Researcher: How does a nanobody grip a surface where greasy side chains sit among lysines and arginines, and strands expose backbone groups that need hydrogen-bond partners? That is the problem posed by a transcription elongation factor from the TACK group of archaea.

Target: MGRRKRRVIKVFKRKLPKILACPRCGNISLIVERVSDDLVNIKCGTCHLLYSYPASKEKEYIDTYNEFIDKINSGEIKI

Starting nanobody: QVQLVESGGGLVQPGGSLRLSCAASGFSISDHGNSWVRQAPGEGFEWVSSIDINGTTYDGDSAKGRFTTSRDDAKNTLYLQMSNLQPEDTGVYYCATHVYYYDGGWEHSWGQGTQVTVSS

This is the structural model for those sequences.
């Protein structure tokens, strides 16, 4: 199945973080990386946003990021 | 099919310089944005720098004034020129090629990394 989440170009990247656009500064310097079975760190290398976010290990990093963005937009999370 | 291979790491003294290379195969490196990311022993990942498809570079605090990211399209290779290296720059350096992905994110193809050790 050719899919948008293609895992793949060639390599499954479950151990490596995602690099994403920062919701505070807009730069593609935001790293989402897992620190435990239920926690990820979300940190920006440009503006130094740092947030520890609950996320089960089954959840894809992009889904965690989208939840984080939604909570910022709703005001549940302040950055 | 798609592959990134980092090289050029090594042991240097504080104040020294290294040039890291990231050779791409299976795709054209100029069709995507690229990033350098590093991981120190026992720590999380740190974004170092990026270069976009237009050649514009973006530097993290650790890179500003010391590291230069560039791309040679003819050699299909991304470079990181590092100068004035300090012990805190020790770590494994990875290149990642952005493969654009929707929803504000990027899918990345990652290399295996190259070790940089800065020690007297």

Modeller: Every structure and every verdict on binding here comes from computation, not measurement. Numbering runs sequentially along each chain, without an antibody scheme. Initially, the binder's framework F45, W47 and W110 cover target residues including P17, I31 and I19. In CDR3, H98 and W106 meet target I28, E107 forms a salt bridge with target K18, and H108 hydrogen-bonds to the backbone of target I19.

Researcher: With that as the parent sequence, what does S50→A + Y102→N + G104→T + G105→A do in the binder?

Modeller: It is expected to hurt badly. CDR2's S50 grazes target I28 and CDR3's G105 grazes target I62, but the mutant cannot be placed reliably. Replacing two glycines may restrict the loop.

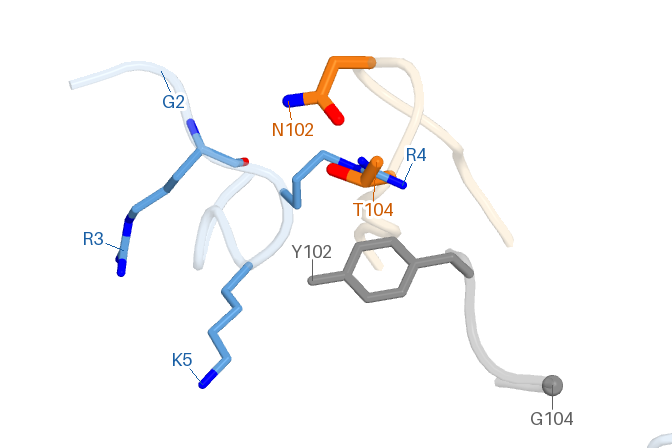
Y102→N and G104→T are overlaid on the parent pose near target R3, R4 and K5, with old side chains gray, new ones orange and target residues blue. Here and below, any dashes link polar atoms that lie close in one sampled model; only those that persist from model to model count as bonds in the text.

Researcher: And Y102→Q + W106→S + E107→W + H108→F?

Modeller: The modelled interface deteriorates sharply, leaving no trustworthy pose. These CDR3 substitutions remove the ring against target I28, the charge paired with target K18 and the polar side chain beside target I19. Any of those losses could matter.

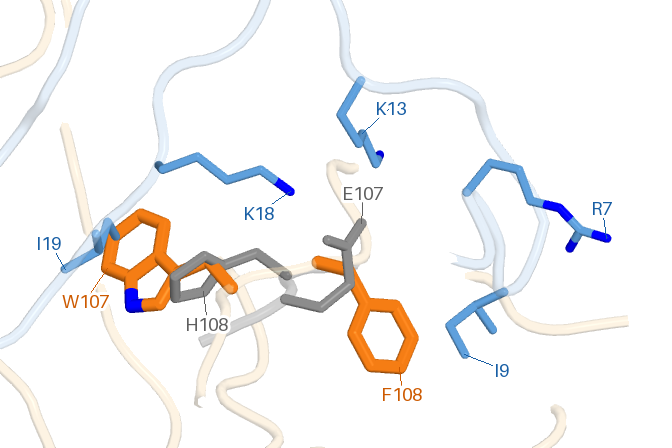
H108→F and E107→W are overlaid on the parent pose near target K18 and I19.

Researcher: What about Y102→D + G105→S + W106→Y + H108→D?

Modeller: That is predicted to be harmful, and the placement is uncertain. Tyrosine offers target I28 a smaller ring, and aspartate may be too short to reach the target I19 backbone.

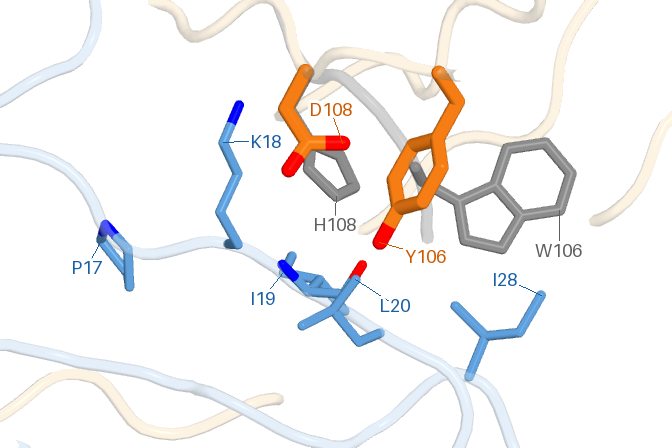
W106→Y and H108→D are overlaid on the parent pose near target I19, L20 and I28.

Researcher: How does S35→W + S50→M + D103→S + S109→D fare?

Modeller: It is computed to be highly unfavorable. CDR1's S35 skims target I19, as S50 does target I28. Larger residues might crowd them, though no dependable pose shows this.

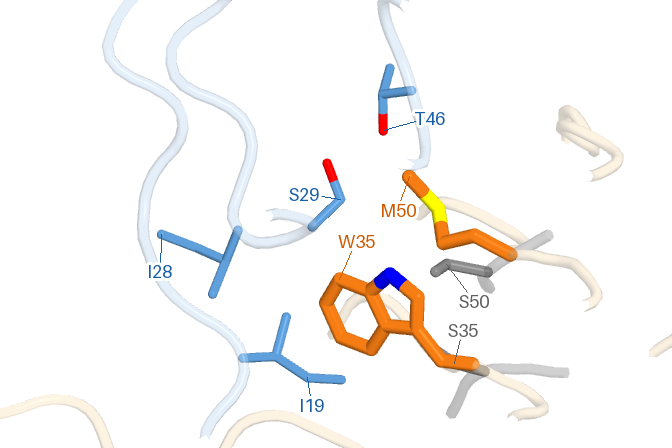
S35→W and S50→M are shown with target I19, I28, S29 and T46.

Researcher: Consider S35→R + Y101→A + Y102→D + G104→I.

Modeller: A large loss is predicted, with no settled pose. The CDR3 positions have no regular partners in the parent, while arginine at 35 would bring a charge close to hydrophobic target I19.

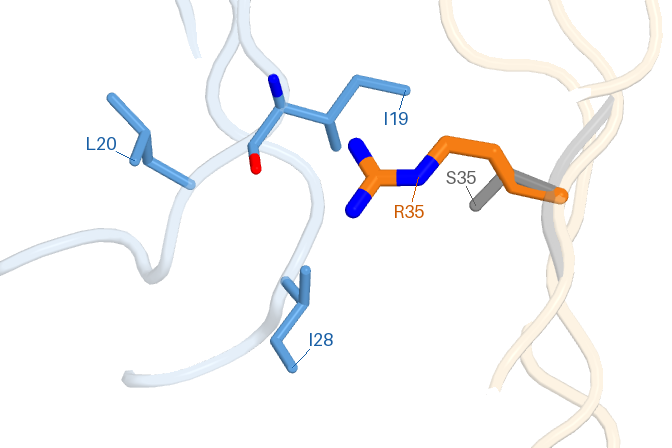
S35→R is overlaid on the parent pose near target I19, L20 and I28.

Researcher: What happens with D52→L + G105→S?

Modeller: The pair is expected to hurt. CDR2's D52 has no lasting partner, G105 only brushes target I62, and the mutant's position is unclear, so contacts offer no explanation.

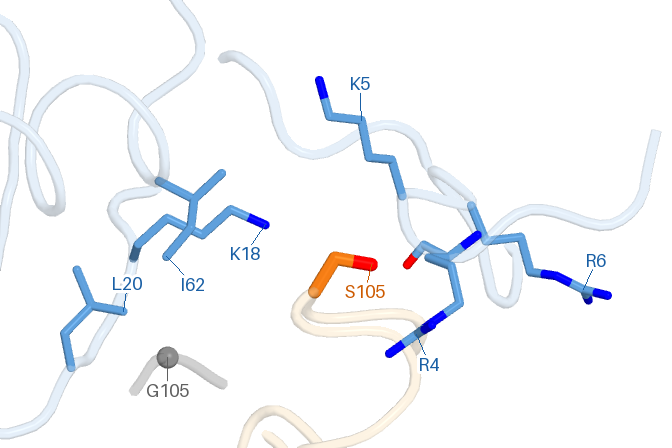
G105→S is overlaid on the parent pose near target K18, L20 and I62.

Researcher: And H32→N + Y58→K + Y102→D + H108→Q?

Modeller: The modelled interface improves greatly, and this becomes the parent sequence. In a shifted pose, CDR2's K58 hydrogen-bonds to target N27, where tyrosine had no consistent partner. Q108 keeps histidine's bond to the target I19 backbone, and framework Y94 gains target L16. N32 and D102 make no stable contact. Lysine's long, flexible donor plausibly suits N27, but the credit belongs to the whole set.

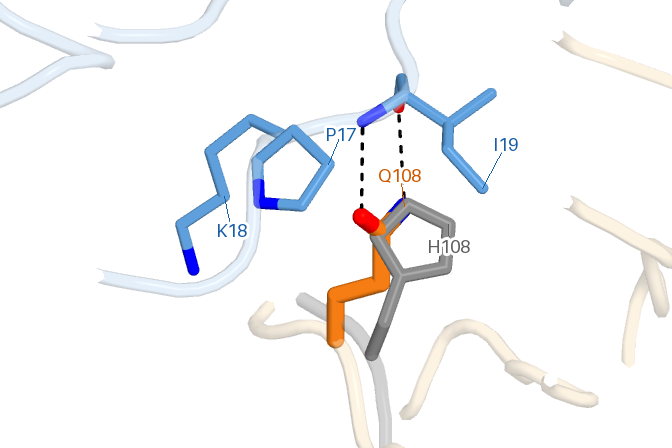
H108→Q is shown with target P17, K18 and I19.

Researcher: From this parent, what does S50→G + K58→Y do?

Modeller: It is predicted to be harmful. S50 now hydrogen-bonds to the target I28 backbone, and glycine loses that bond. Tyrosine lies against target N27 without lysine's hydrogen bond, and Y94 leaves target L16. New contacts with target T46 and I28 apparently do not compensate.

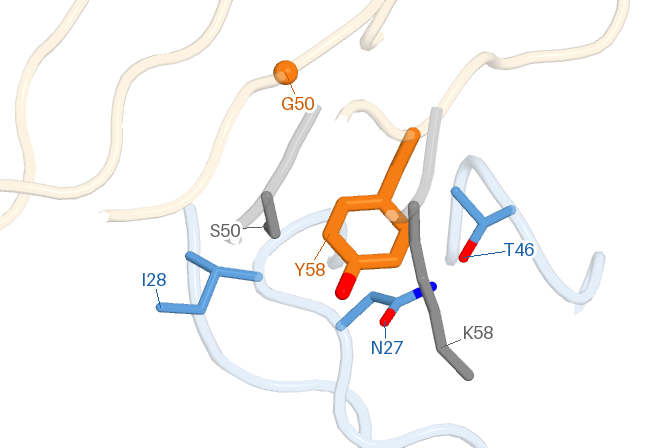
K58→Y and S50→G are shown with target N27, I28 and T46.

Researcher: What about G33→Q + N34→M + D52→F + K58→E?

Modeller: This is expected to hurt severely, and no reliable pose emerges. Only K58 has a steady partner beforehand, target N27. Glutamate reverses its charge and cannot donate that hydrogen bond, a possible cause.

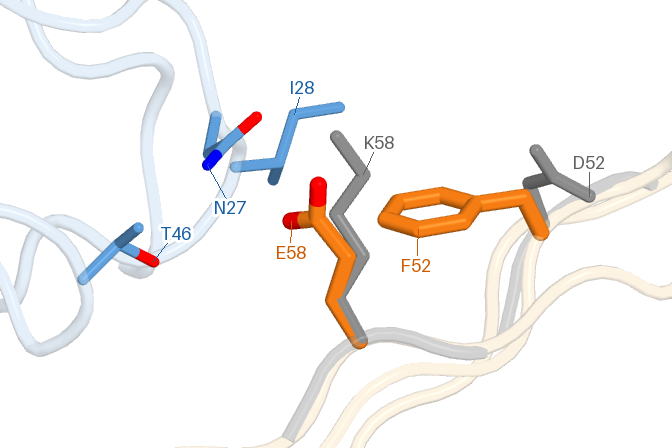
K58→E and D52→F are overlaid on the parent pose near target N27, I28 and T46.

Researcher: How about S35→Y + W106→L?

Modeller: The prediction is strongly unfavorable, with the placement unresolved. W106 rests against target L20 in this parent, and leucine offers less surface. Tyrosine also adds bulk beside target I19.

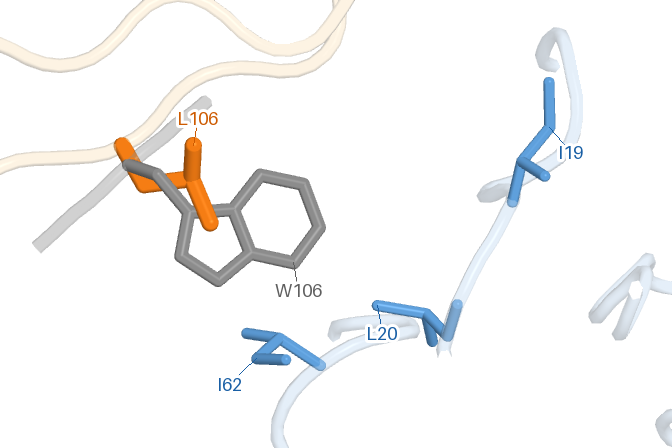
W106→L is overlaid on the parent pose near target I19, L20 and I62.

Researcher: And A96→P + W106→F?

Modeller: The modelled interface deteriorates greatly and yields no credible pose. Phenylalanine may cover target L20 less fully. Proline could also distort the base of CDR3, where A96 skims target I19.

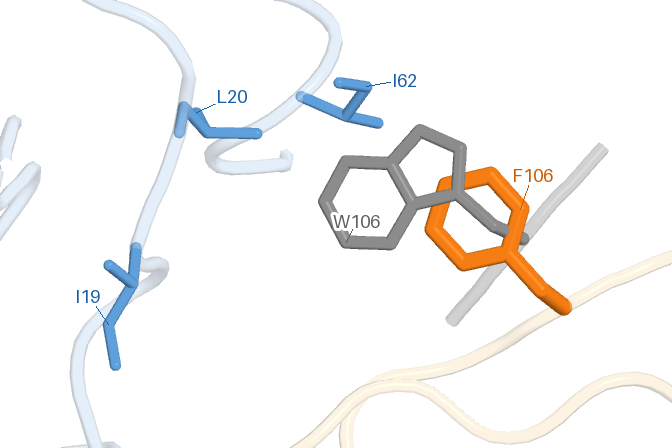
W106→F is overlaid on the parent pose near target I19, L20 and I62.

Researcher: What does S50→T + K58→R + H98→N + Q108→R give?

Modeller: It is predicted to be very harmful. Each replaced residue makes a hydrogen bond: S50 to target I28, K58 to target N27, and H98 and Q108 to target I19. The replacements are polar too, but their shapes differ, and without a firm pose the blame cannot be assigned.

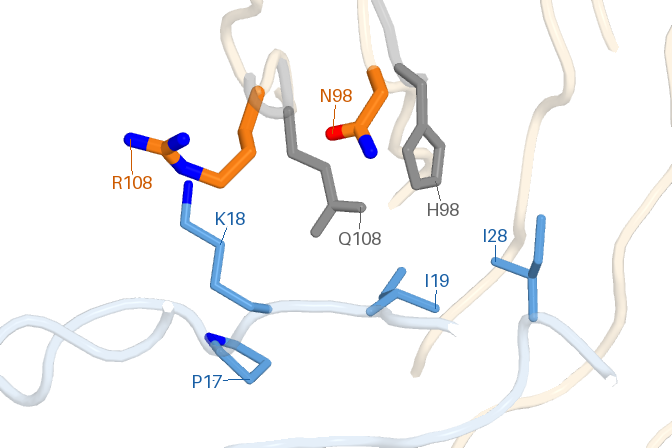
Q108→R and H98→N are overlaid on the parent pose near target K18, I19 and I28.

Researcher: Suppose two starting residues return, with K58→Y + D102→Y.

Modeller: That is expected to hurt greatly. The pose moves, Y58 only grazes target N27, and Y102 brushes target M1. Contacts appear with target R14, T46 and K5, yet the N27 hydrogen bond is gone. Since N32 and Q108 remain, the earlier gain seems to need K58, D102 or both.

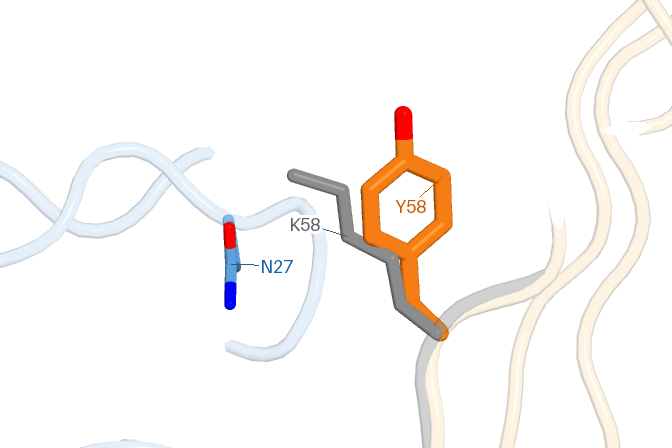
K58→Y is shown near target N27, with the parent overlaid on the new pose.

Researcher: What of S50→R + K58→R + A96→P + Q108→L?

Modeller: The set is computed to be very unfavorable, with no dependable placement. Leucine's side chain cannot replace glutamine's bond to target I19, and arginine may be too long for serine's place beside target I28.

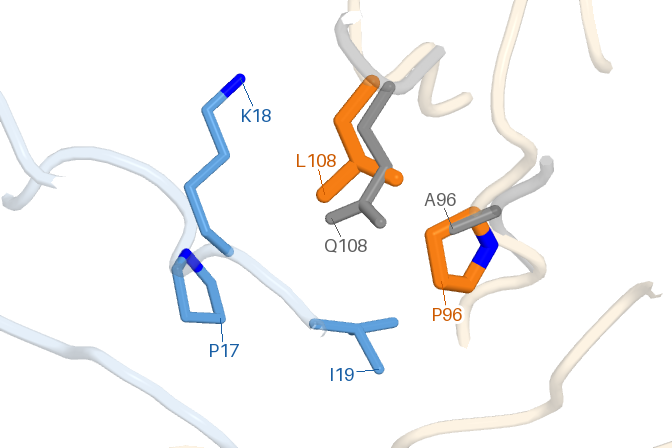
Q108→L and A96→P are overlaid on the parent pose near target P17, K18 and I19.

Researcher: And S50→A + Q108→R?

Modeller: A steep decline is predicted, and the pose is undetermined. Alanine lacks the hydroxyl that bonds to target I28, while arginine would put positive charge near target K18. Either could be responsible.

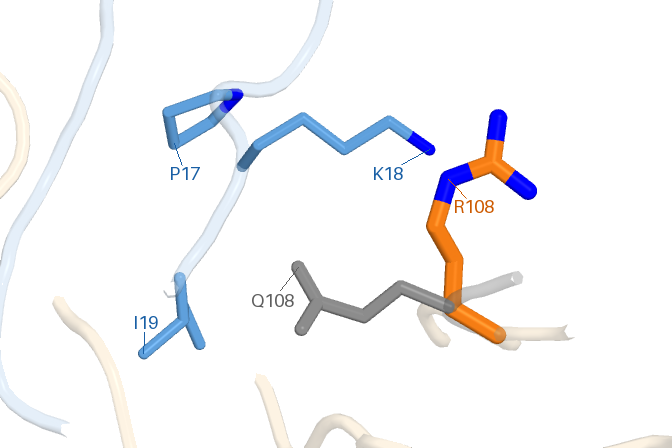
Q108→R is overlaid on the parent pose near target P17, K18 and I19.

Researcher: How does G33→M + N34→M + S50→N + V99→I do?

Modeller: It is expected to help, and becomes the parent sequence. CDR1's M33 lies against target I28, which glycine does not engage, and N50 preserves the bond to that residue's backbone. M34 and I99 have no regular partners. Added hydrophobic cover is a plausible reason, though M33 is not isolated.

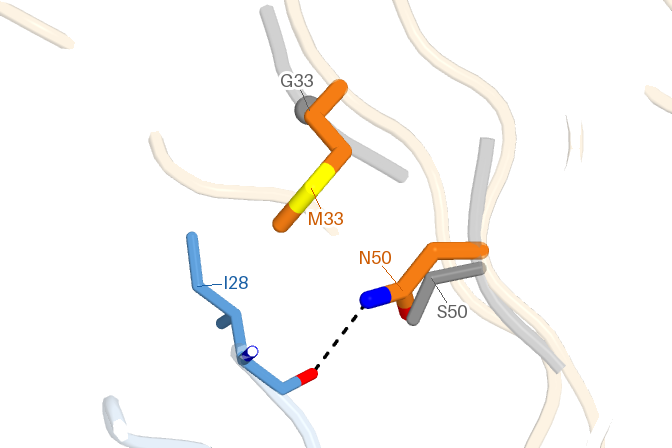
S50→N and G33→M are shown with target I28.

Researcher: What about H98→N + Y101→F?

Modeller: This pair is predicted to be helpful and is carried into the parent sequence. The pose shifts, position 98 loses its contact with target I19, and neither ring at 101 engages the target steadily. The contacts do not explain the gain.

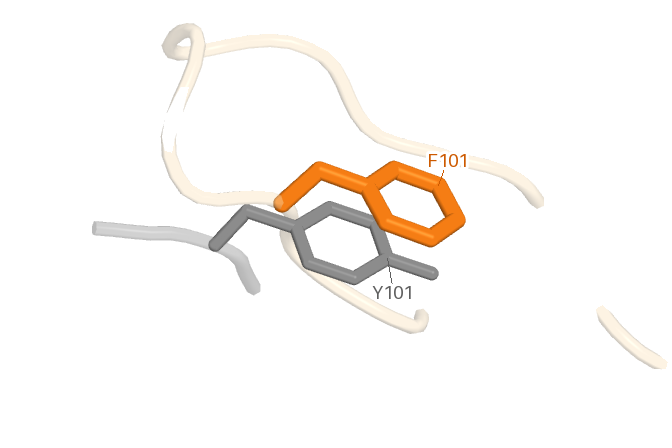
Y101→F is shown with the parent overlaid on the new pose and no target residue close enough to draw.

Researcher: And N50→S + N54→R + K58→E + Q108→N?

Modeller: The modelled interface deteriorates drastically, with no secure pose. Serine makes the target I28 bond in an earlier parent, so suspicion falls more on losing the donor to target N27, shortening the reach to target I19, or adding R54 near a basic target.

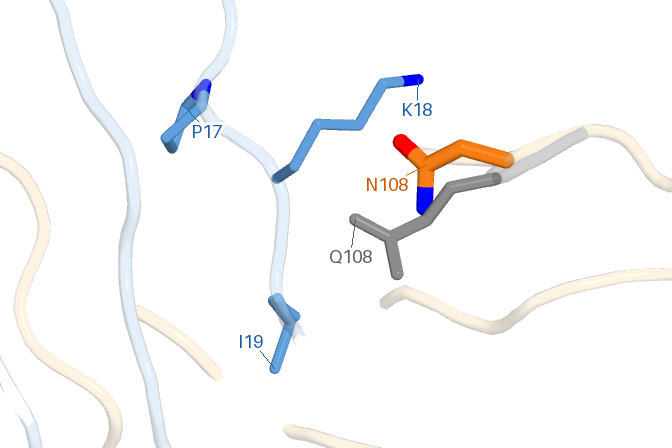
Q108→N is overlaid on the parent pose near target P17, K18 and I19.

Researcher: What does S35→Y + W106→L do in this parent?

Modeller: It is computed to be strongly unfavorable. Y35 goes beyond serine's light touch to meet target I19 and I28, and framework D61 gains packing against target H48. However, L106 loses tryptophan's contacts with target L20 and I62, which may outweigh those additions.

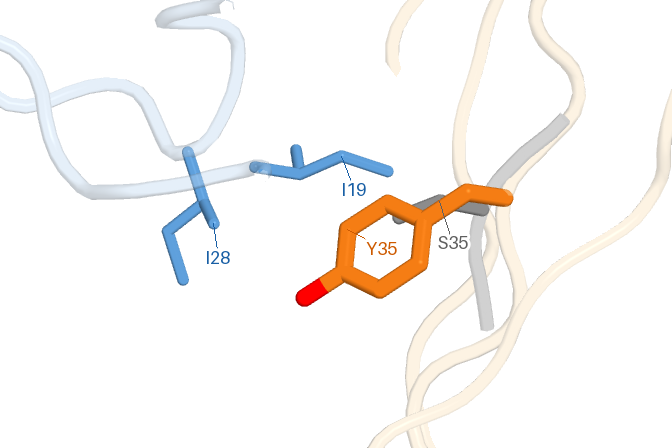
S35→Y is shown with target I19 and I28.

Researcher: Which design comes out best overall?

Modeller: The one carrying H32→N + G33→M + N34→M + S50→N + Y58→K + H98→N + V99→I + Y101→F + Y102→D + H108→Q. Its interface is confidently modelled and predicted to be far better than the starting one.

Final nanobody: QVQLVESGGGLVQPGGSLRLSCAASGFSISDNMMSWVRQAPGEGFEWVSNIDINGTTKDGDSAKGRFTTSRDDAKNTLYLQMSNLQPEDTGVYYCATNIYFDDGGWEQSWGQGTQVTVSS

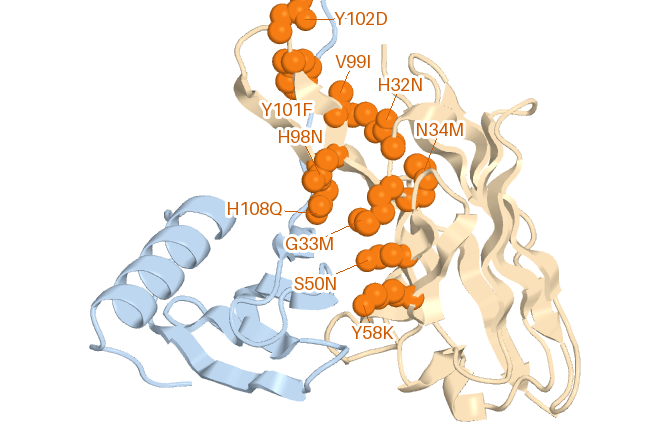
The final complex has the target in pale blue, the binder in pale orange and side chains that differ from the start as orange spheres.

Researcher: So what does this target want from a binder?

Modeller: The predictions favor hydrophobic cover with well-placed hydrogen bonds. Framework V37, F45, W47 and W110 cover target L16, P17, I19 and I31, while the F45 backbone bonds to target E33 and K43, and D61 to target H48. These positions are never varied. In the loops, the favored arrangement has methionine at 33 against target I28 and tryptophan at 106 across target L20 and I62. It also has asparagine or serine at 50 for the target I28 backbone, lysine at 58 for target N27, and glutamine at 108 for the target I19 backbone, with aspartate retained at 102.

The predictions disfavor mutants that enlarge 35, shrink 106, put proline at 96, or replace K58 or Q108, and extra contacts elsewhere do not rescue them. Because every mutant combines substitutions, these preferences remain inferences.